Nanobody recognition of a bacterial head-tail adaptor protein

A phenylalanine on a helix was the most distinctive residue of the site on this bacterial head-tail adaptor protein. It offered an aromatic surface beside a largely polar stretch of strands and loops. All structures and binding effects described here were computed, and none was measured.

Target sequence: MKSRFSRYNDGMLYVCEQRQQDTDFSAVKNARSMKDLNKILKLAYEERSKRDEDIQFAESIGRSLSMKVKTRSNEKVDSTKKITIGDKLYSIINIDHDRTAKEMYLYLEEERTIK

Starting nanobody sequence: QVQLQESGGGLVQPGGSLRLSCAASGSGAIIIDMGWYRQVPGKERELVATINILGSTQFADSARGRFTISRGNAKNTVYLQMNNLKPEDTAVYYCWSKASSRRLENTWGQGTQVTVSS

Co-folded model of the target and the binder:
Amino acid sequence: MKSRFSRYNDGMLYVCEQRQQDTDFSAVKNARSMKDLNKILKLAYEERSKRDEDIQFAESIGRSLSMKVKTRSNEKVDSTKKITIGDKLYSIINIDHDRTAKEMYLYLEEERTIK
Amino acid sequence: QVQLQESGGGLVQPGGSLRLSCAASGSGAIIIDMGWYRQVPGKERELVATINILGSTQFADSARGRFTISRGNAKNTVYLQMNNLKPEDTAVYYCWSKASSRRLENTWGQGTQVTVSS
């Protein structure tokens, strides 16, 4: 079992869902604001170095790896979610679960600054 | 646009098995993730299982050990094998996909009913 002294002291992130709309309409609010996201969870994270293979994978699927973080595993986190750290919104490129250590790695692409 | 076509739902007795299939079509974008979510009336849609383009999987605890998920490489097809089905597995099962294009990061199928009942 991996040490419980692993750090998650680089900051806090929020796991977010987009608010859903069932109707097709043209008067949609700009989906670039925080009010278009529902924060469902707050997690401490530790930033991890990006490896060459991590960068190459993102590029192979047309994405750009901005940030790699490690957190405690949480069942509410899946690939339908978005991540905010500070005023920045991130898409999830990939999630790696370490079930033995009860940790997960999130591979993030910066989408935009949220105002 | 990505379009998702589900099949394989139906009525089954407790302890039985079903295999759900879903094919993604209509996009030149790479499909990063595919999977299955389910919804019982009056409840929020919940994860069942997902699989990414590298074959890495995520399962809800309720599904782990009973369900398996697999993916066809070239066909953008995902399969959910559901074994040892229980009445609490009764729900509408939705195929989901996440494409490389951000406009297509959350695409949902129409849903297929799975009913586990004696």

Numbering ran sequentially along each chain, without an antibody scheme. At the start, the nanobody's CDR1 and CDR2 covered target Phe57 and Ile61, its framework met target Asp78 and Thr80, and CDR3 reached toward target Arg63. Each step made substitutions in the baseline, the best nanobody up to that point.

The first step was Q58S in CDR2, where the glutamine lay against target Asp78 and hydrogen-bonded to the backbone of Val77. The substitution was predicted to weaken binding and was dropped. Serine only grazed target His97 and Arg99, and was probably too short to keep the old contacts.

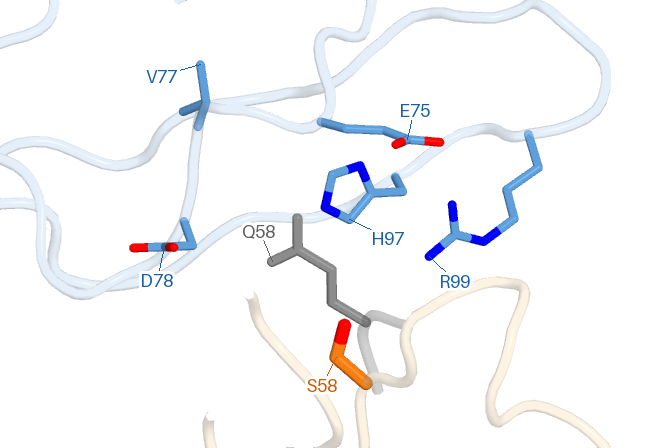
Q58S, with the old side chain in gray, the new one in orange, and target residues including Val77, Asp78, His97 and Arg99 in blue. In every panel, a dashed line is a polar contact in that particular model; the description keeps to bonds found in a majority of the models.

Next came S100R in CDR3, at a serine whose backbone hydrogen-bonded to target Arg63. Binding was predicted to diminish sharply, and the serine stayed. No reliable binding geometry emerged, so the cause was uncertain, although a bulky positive side chain could have crowded and repelled the target's arginine.

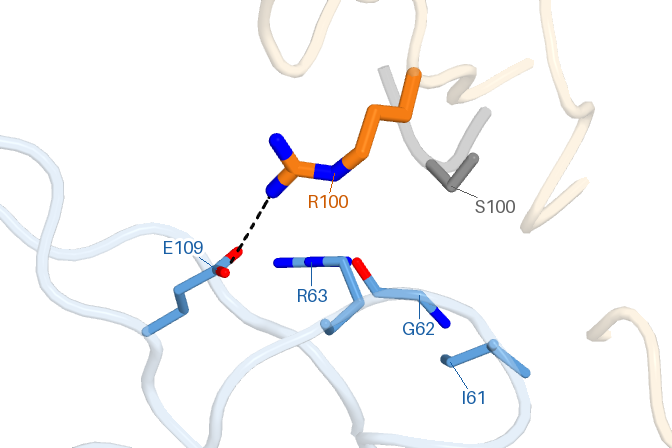
S100R with target Ile61, Gly62, Arg63 and Glu109.

R102G replaced a CDR3 arginine that formed salt bridges with target Glu109 and Glu111 while sitting near the like charge of Arg63. This was predicted to strengthen binding, and the variant became the baseline. The nanobody shifted, and the glycine backbone hydrogen-bonded to target Arg63, as did the side chain of binder Ser100. Relief of repulsion, or a more flexible loop, may have outweighed the lost salt bridges.

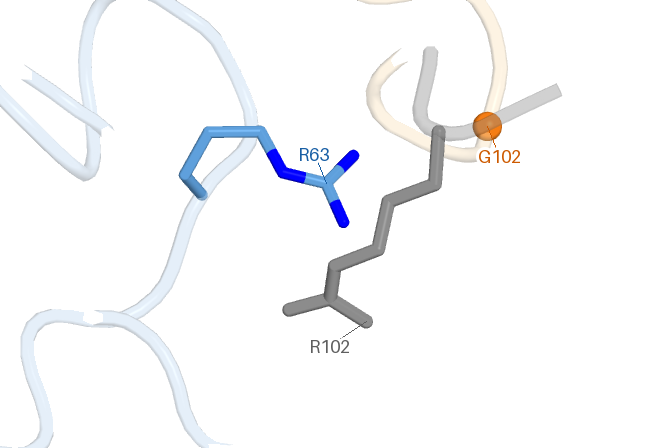
R102G near target Arg63, with the old binder overlaid on the new pose.

In step four, L54F exchanged a CDR2 leucine resting on target Phe57 for an aromatic residue. Predicted binding was essentially unchanged, so the baseline stood. The ring touched both Phe57 and Asn94 of the target, which suggested that there was room for it but little to gain from it alone.

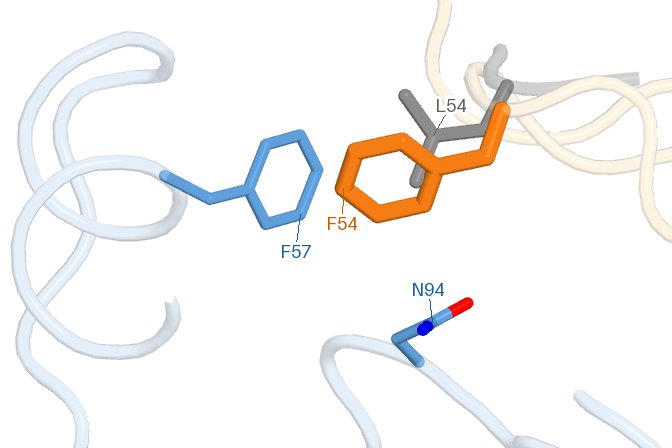
L54F with target Phe57 and Asn94.

L104D put a negative charge in CDR3 where leucine had leaned against target Arg63. It was expected to hurt and was set aside. Aspartate formed salt bridges with target Arg63 and Lys82, but the pose moved and binder Ser100 lost its hydrogen bond to Arg63. The new ion pairs perhaps failed to repay that disturbance and the cost of stripping water from charged groups.

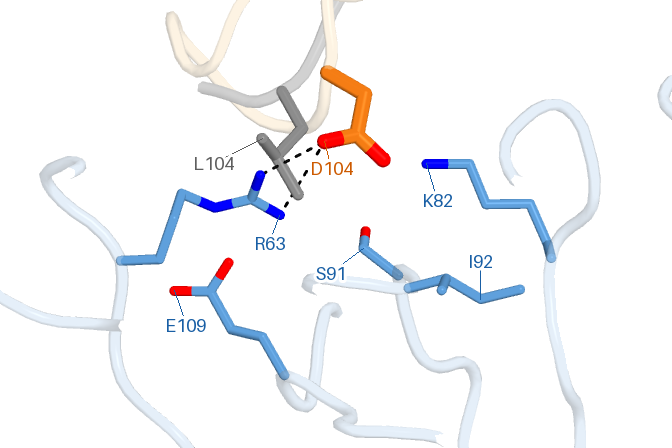
L104D with target Arg63, Lys82, Ser91, Ile92 and Glu109.

Step six, T107L, concerned a CDR3 threonine with no lasting contact with the target. The prediction showed no appreciable change in binding, and threonine was retained. Leucine found no steady partner either, and the small gains and losses elsewhere apparently balanced.

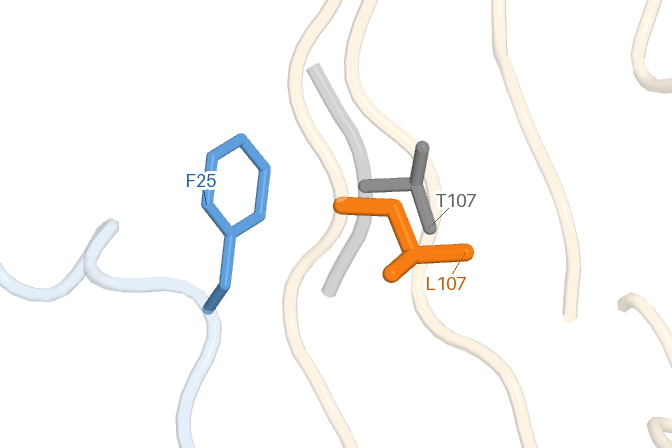
T107L with target Phe25.

Step seven combined L54F, Q58F and K98Y. Leu54 lay on target Phe57, while Gln58 touched target Asp78 and His97 and bonded to the Val77 backbone. Lys98, in CDR3, hydrogen-bonded to target Ser79 and the Ile92 backbone. Together the substitutions were predicted to boost binding, and all three entered the baseline.

Phe54 again met target Phe57 and Asn94, and Phe58 spread across target Asn74, Glu75 and His97. Tyr98 rested on target Ser79 and Ile92 while preserving the bond to the Ile92 backbone. Binder Asn52 also gained hydrogen bonds to target Asp96 and the Ile95 backbone. Broad rings plausibly fitted this polar surface more closely, but the step could not assign credit to any one of them.

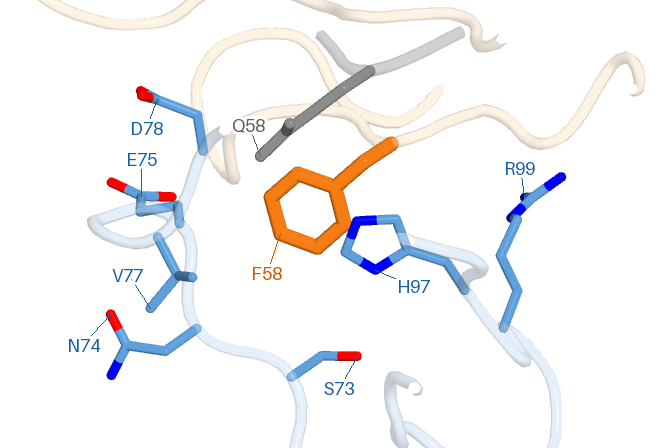
Q58F with target residues including Asn74, Glu75, Asp78 and His97.

I32S, D33N and F54K followed. In CDR1, Ile32 had contacted target Ile61 and Asn94, and Asp33 had hydrogen-bonded to target Ser79; Phe54 had lain on target Phe57 and Asn94. The set was expected to hurt badly and was discarded. The complex could not be modelled with confidence. Removing two hydrophobic side chains from the target's helix was one possible cause, though the loss of the aspartate could also have mattered.

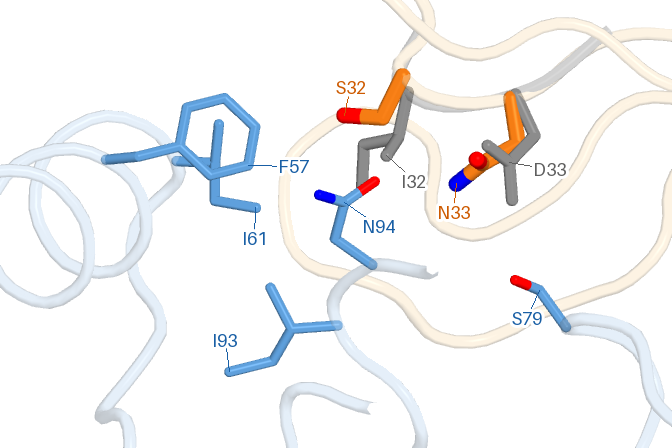
I32S and D33N overlaid on the baseline pose, with target Phe57, Ile61, Ser79, Ile93 and Asn94.

The ninth step introduced F58E, Y98R and G102R. It replaced the ring on target Asn74, Glu75 and His97, the ring on target Ser79 and Ile92, and the glycine bonded to target Arg63. A large weakening of binding was predicted, and none was kept. Glu58 formed a salt bridge with target Arg99, Arg98 bonded to the backbone of target Ser79, Ile92 and Ile93, and Arg102 kept the backbone bond to Arg63. However, the pose shifted, and binder Asp33 and Asn52 each lost a hydrogen bond. The new polar contacts seemed a poor exchange for the earlier fit.

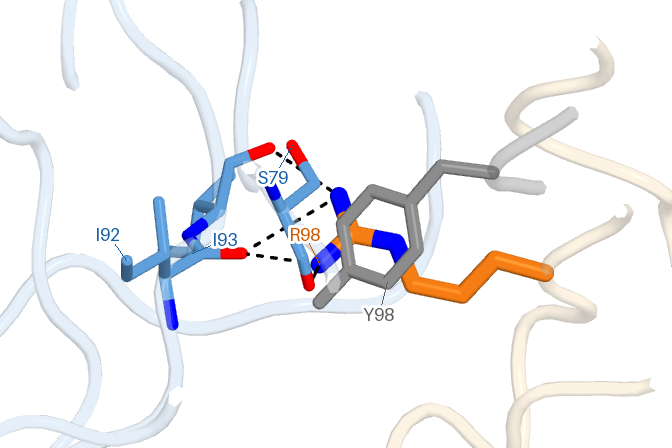
Y98R with target Ser79, Ile92 and Ile93.

Y98R was then made alone, at the tyrosine that touched target Ser79 and Ile92 and bonded to the latter's backbone. It was predicted to diminish binding, leaving the baseline in place. Arginine hydrogen-bonded to target Ser79 and the backbone of Ile92 and Ile93, but no longer nestled against Ile92, and binder Asn52 lost its bonds to target Ile95 and Asp96. A flexible, charged donor appeared to be an incomplete replacement for the ring.

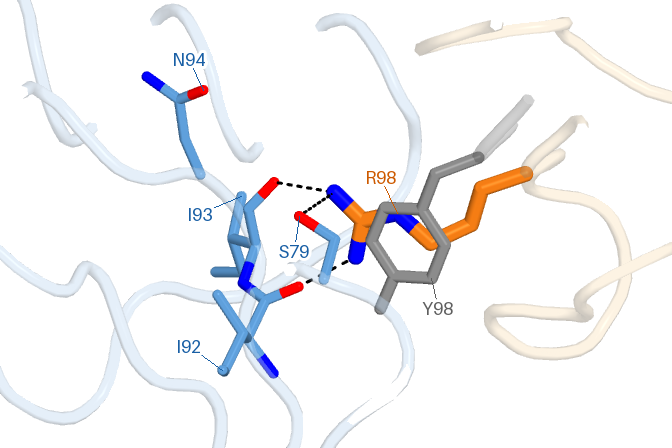
Y98R with target Ser79, Ile92, Ile93 and Asn94.

Y98M offered a flexible, nonpolar side chain in place of the same tyrosine on target Ser79 and Ile92. Predicted binding weakened greatly, and methionine was rejected. It touched target Ser79 and Ile93 but could not donate a hydrogen bond to the Ile92 backbone. Since arginine had kept that bond and cost less, the bond probably mattered.

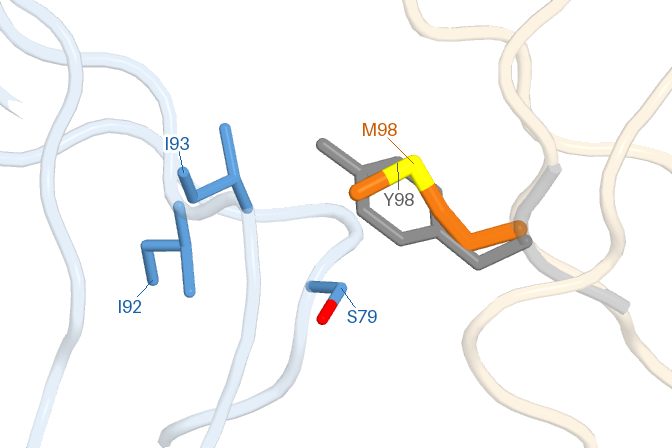
Y98M with target Ser79, Ile92 and Ile93.

With Y98I, a shorter, branched residue took over from the tyrosine that reached target Ser79 and Ile92. This was expected to hurt severely, so tyrosine remained. Isoleucine contacted target Ser79 and Thr80 and fell short of Ile92. Taken together, the variants suggested that this position benefited from both a ring and a donor able to reach the target's strand.

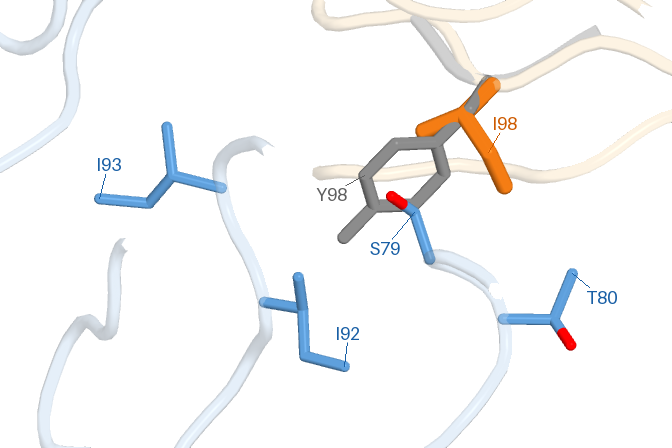
Y98I with target Ser79, Thr80, Ile92 and Ile93.

Step thirteen tested F58L, where phenylalanine covered target Asn74, Glu75 and His97. The substitution was predicted to weaken binding and was not adopted. Leucine kept target Glu75 and His97 but missed Asn74, and binder Asn52 lost its bond to target Asp96. As with serine in place of glutamine, a smaller side chain seemed to fill this spot less well.

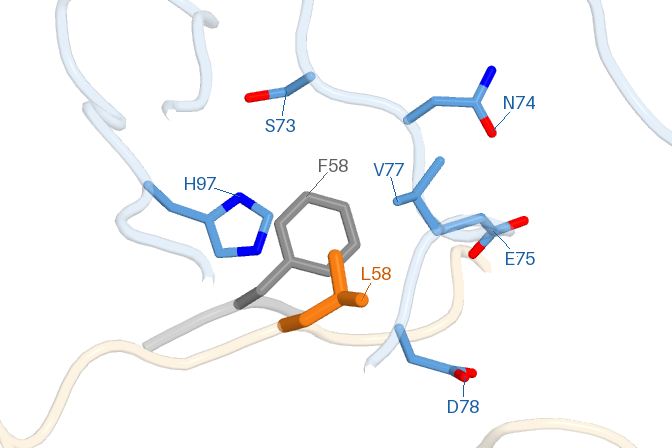
F58L with target residues including Asn74, Glu75 and His97.

I30N and F54Q accompanied F58L in the next step. Ile30 of CDR1 had touched target Ile61, Phe54 had met target Phe57 and Asn94, and Phe58 had spanned target Asn74, Glu75 and His97. The trio was expected to hurt, and the baseline held. Asn30 still touched Ile61, Gln54 hydrogen-bonded to Asn94 but left Phe57, and Leu58 again missed Asn74. Because F58L alone had been unfavorable, the effect of the two amides remained unclear.

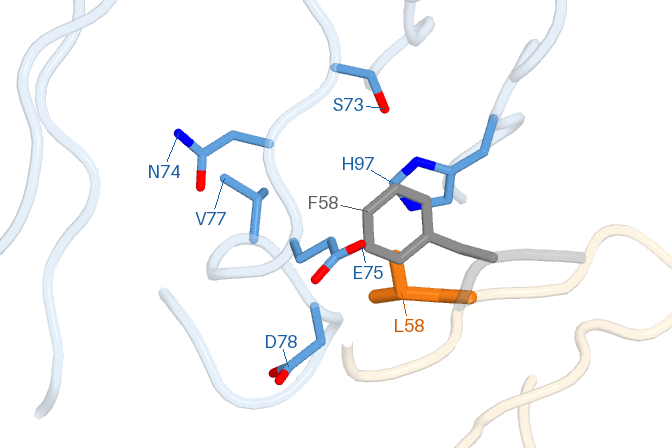
F58L with target residues including Ser73, Asn74, Glu75 and His97.

Step fifteen joined I30F, G102W and R103D. Ile30 lay on target Ile61, the Gly102 backbone bonded to target Arg63, and its CDR3 neighbor Arg103 only brushed that residue. Binding was predicted to diminish, and the variant was dropped. Phe30 reached target Phe57 as well as Ile61, and Asp103 formed salt bridges with target Lys29 and Arg63, but Trp102 lost the backbone bond. That loss may have offset the gains, although no substitution was isolated.

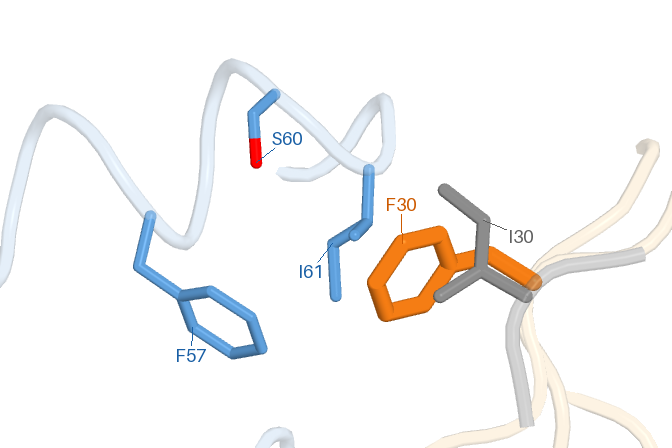
I30F with target Phe57, Ser60 and Ile61.

D33I, S56Y and F58I came next. Asp33 had hydrogen-bonded to target Ser79, Ser56 of CDR2 had bonded to the backbone of target His97, and Phe58 had rested on target Asn74, Glu75 and His97. The combination was predicted to weaken binding drastically and went no further. Without a trustworthy pose there were no new contacts to explain the result, though two small hydrogen-bonding residues and a ring had been replaced at once.

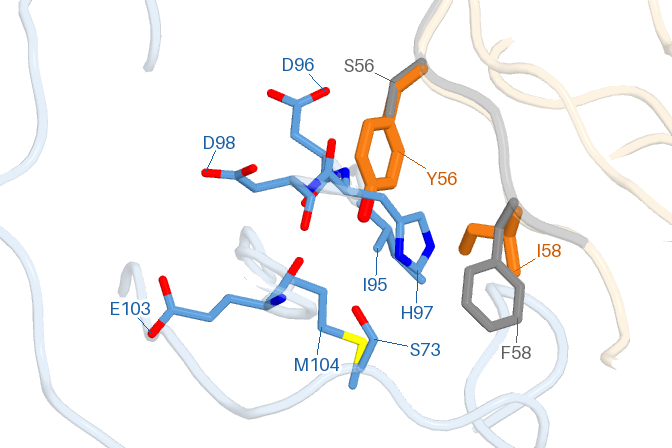
F58I and S56Y overlaid on the baseline pose, with target residues including Ser73, Ile95, Asp96 and His97.

T57E placed a carboxylate in CDR2, where threonine had made only glancing contact with target His97 and Arg99. It was expected to help, and it was carried into the baseline. Glutamate formed a salt bridge with target Arg99, although binder Asp33 lost its bond to target Ser79 and Phe58 slipped off target Asn74. Unlike the aspartate at position 104, this charge replaced a residue with little contact to lose, which may explain the benefit.

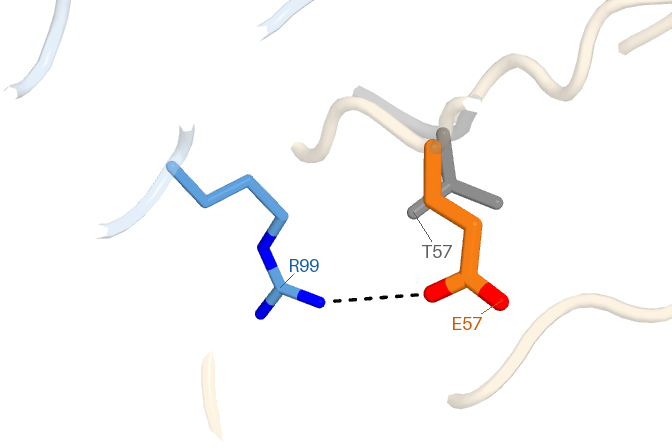
T57E with target Arg99.

Step eighteen made D33G, F54W and E57Q. Asp33 by then only skimmed target Ser79, Phe54 lay on target Phe57, and binder Glu57 paired with target Arg99. Predicted binding diminished steeply, and all three were discarded. No dependable complex was obtained. Loss of the ion pair, the bulk of tryptophan and a loosened CDR1 were all possible causes.

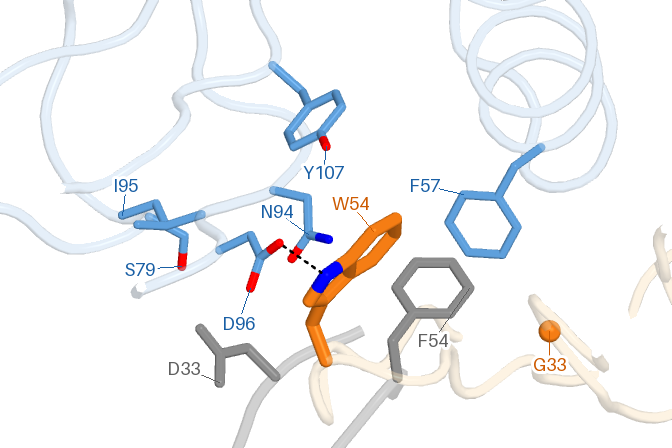
F54W and D33G with target residues including Phe57, Ser79, Asn94 and Asp96.

The best design overall was the one from step seventeen, carrying L54F, T57E, Q58F, K98Y and R102G. It had a confidently modelled interface and was predicted to bind far better than the starting nanobody.

Final nanobody sequence: QVQLQESGGGLVQPGGSLRLSCAASGSGAIIIDMGWYRQVPGKERELVATINIFGSEFFADSARGRFTISRGNAKNTVYLQMNNLKPEDTAVYYCWSYASSGRLENTWGQGTQVTVSS

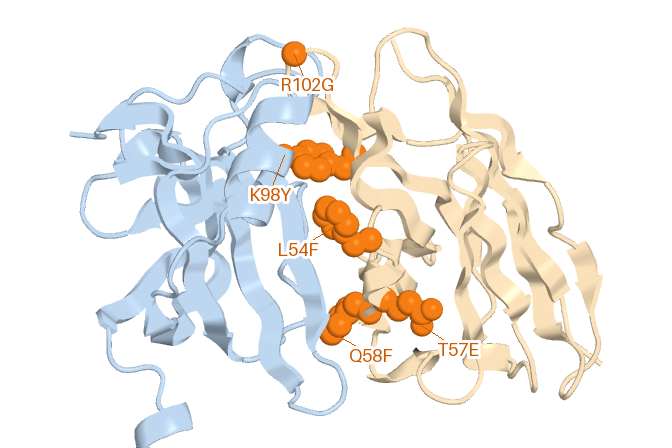
The final complex, with the target in pale blue, the binder in pale orange, and side chains that differ from the start as orange spheres.

The predictions favored a binder with aromatic residues at two polar patches: tyrosine at position 98, lying on target Ser79 and bonding to the Ile92 backbone, and phenylalanine at 58, against target Glu75 and His97. They also favored glutamate at 57, opposite target Arg99, and glycine at 102, with serine at 100 and leucine at 104, around target Arg63. The best design kept hydrophobic cover over target Phe57 and Ile61 through binder Ile30, Ile32, Ile53 and position 54, where leucine and phenylalanine performed alike. Binder Asn52 supplied hydrogen bonds to the strand at target Asn94 to Asp96, while Tyr37, Trp96 and Trp108 held the loop from target Asp78 to Thr80.

The predictions disfavored arginine at 100 or 102, smaller residues at 58, and above all methionine or isoleucine at 98. Every variant that replaced binder Asp33 also fared very poorly, though that change was never made alone. Added salt bridges were no guarantee of stronger predicted binding, and the one that helped came from a position that had scarcely been using the target's surface.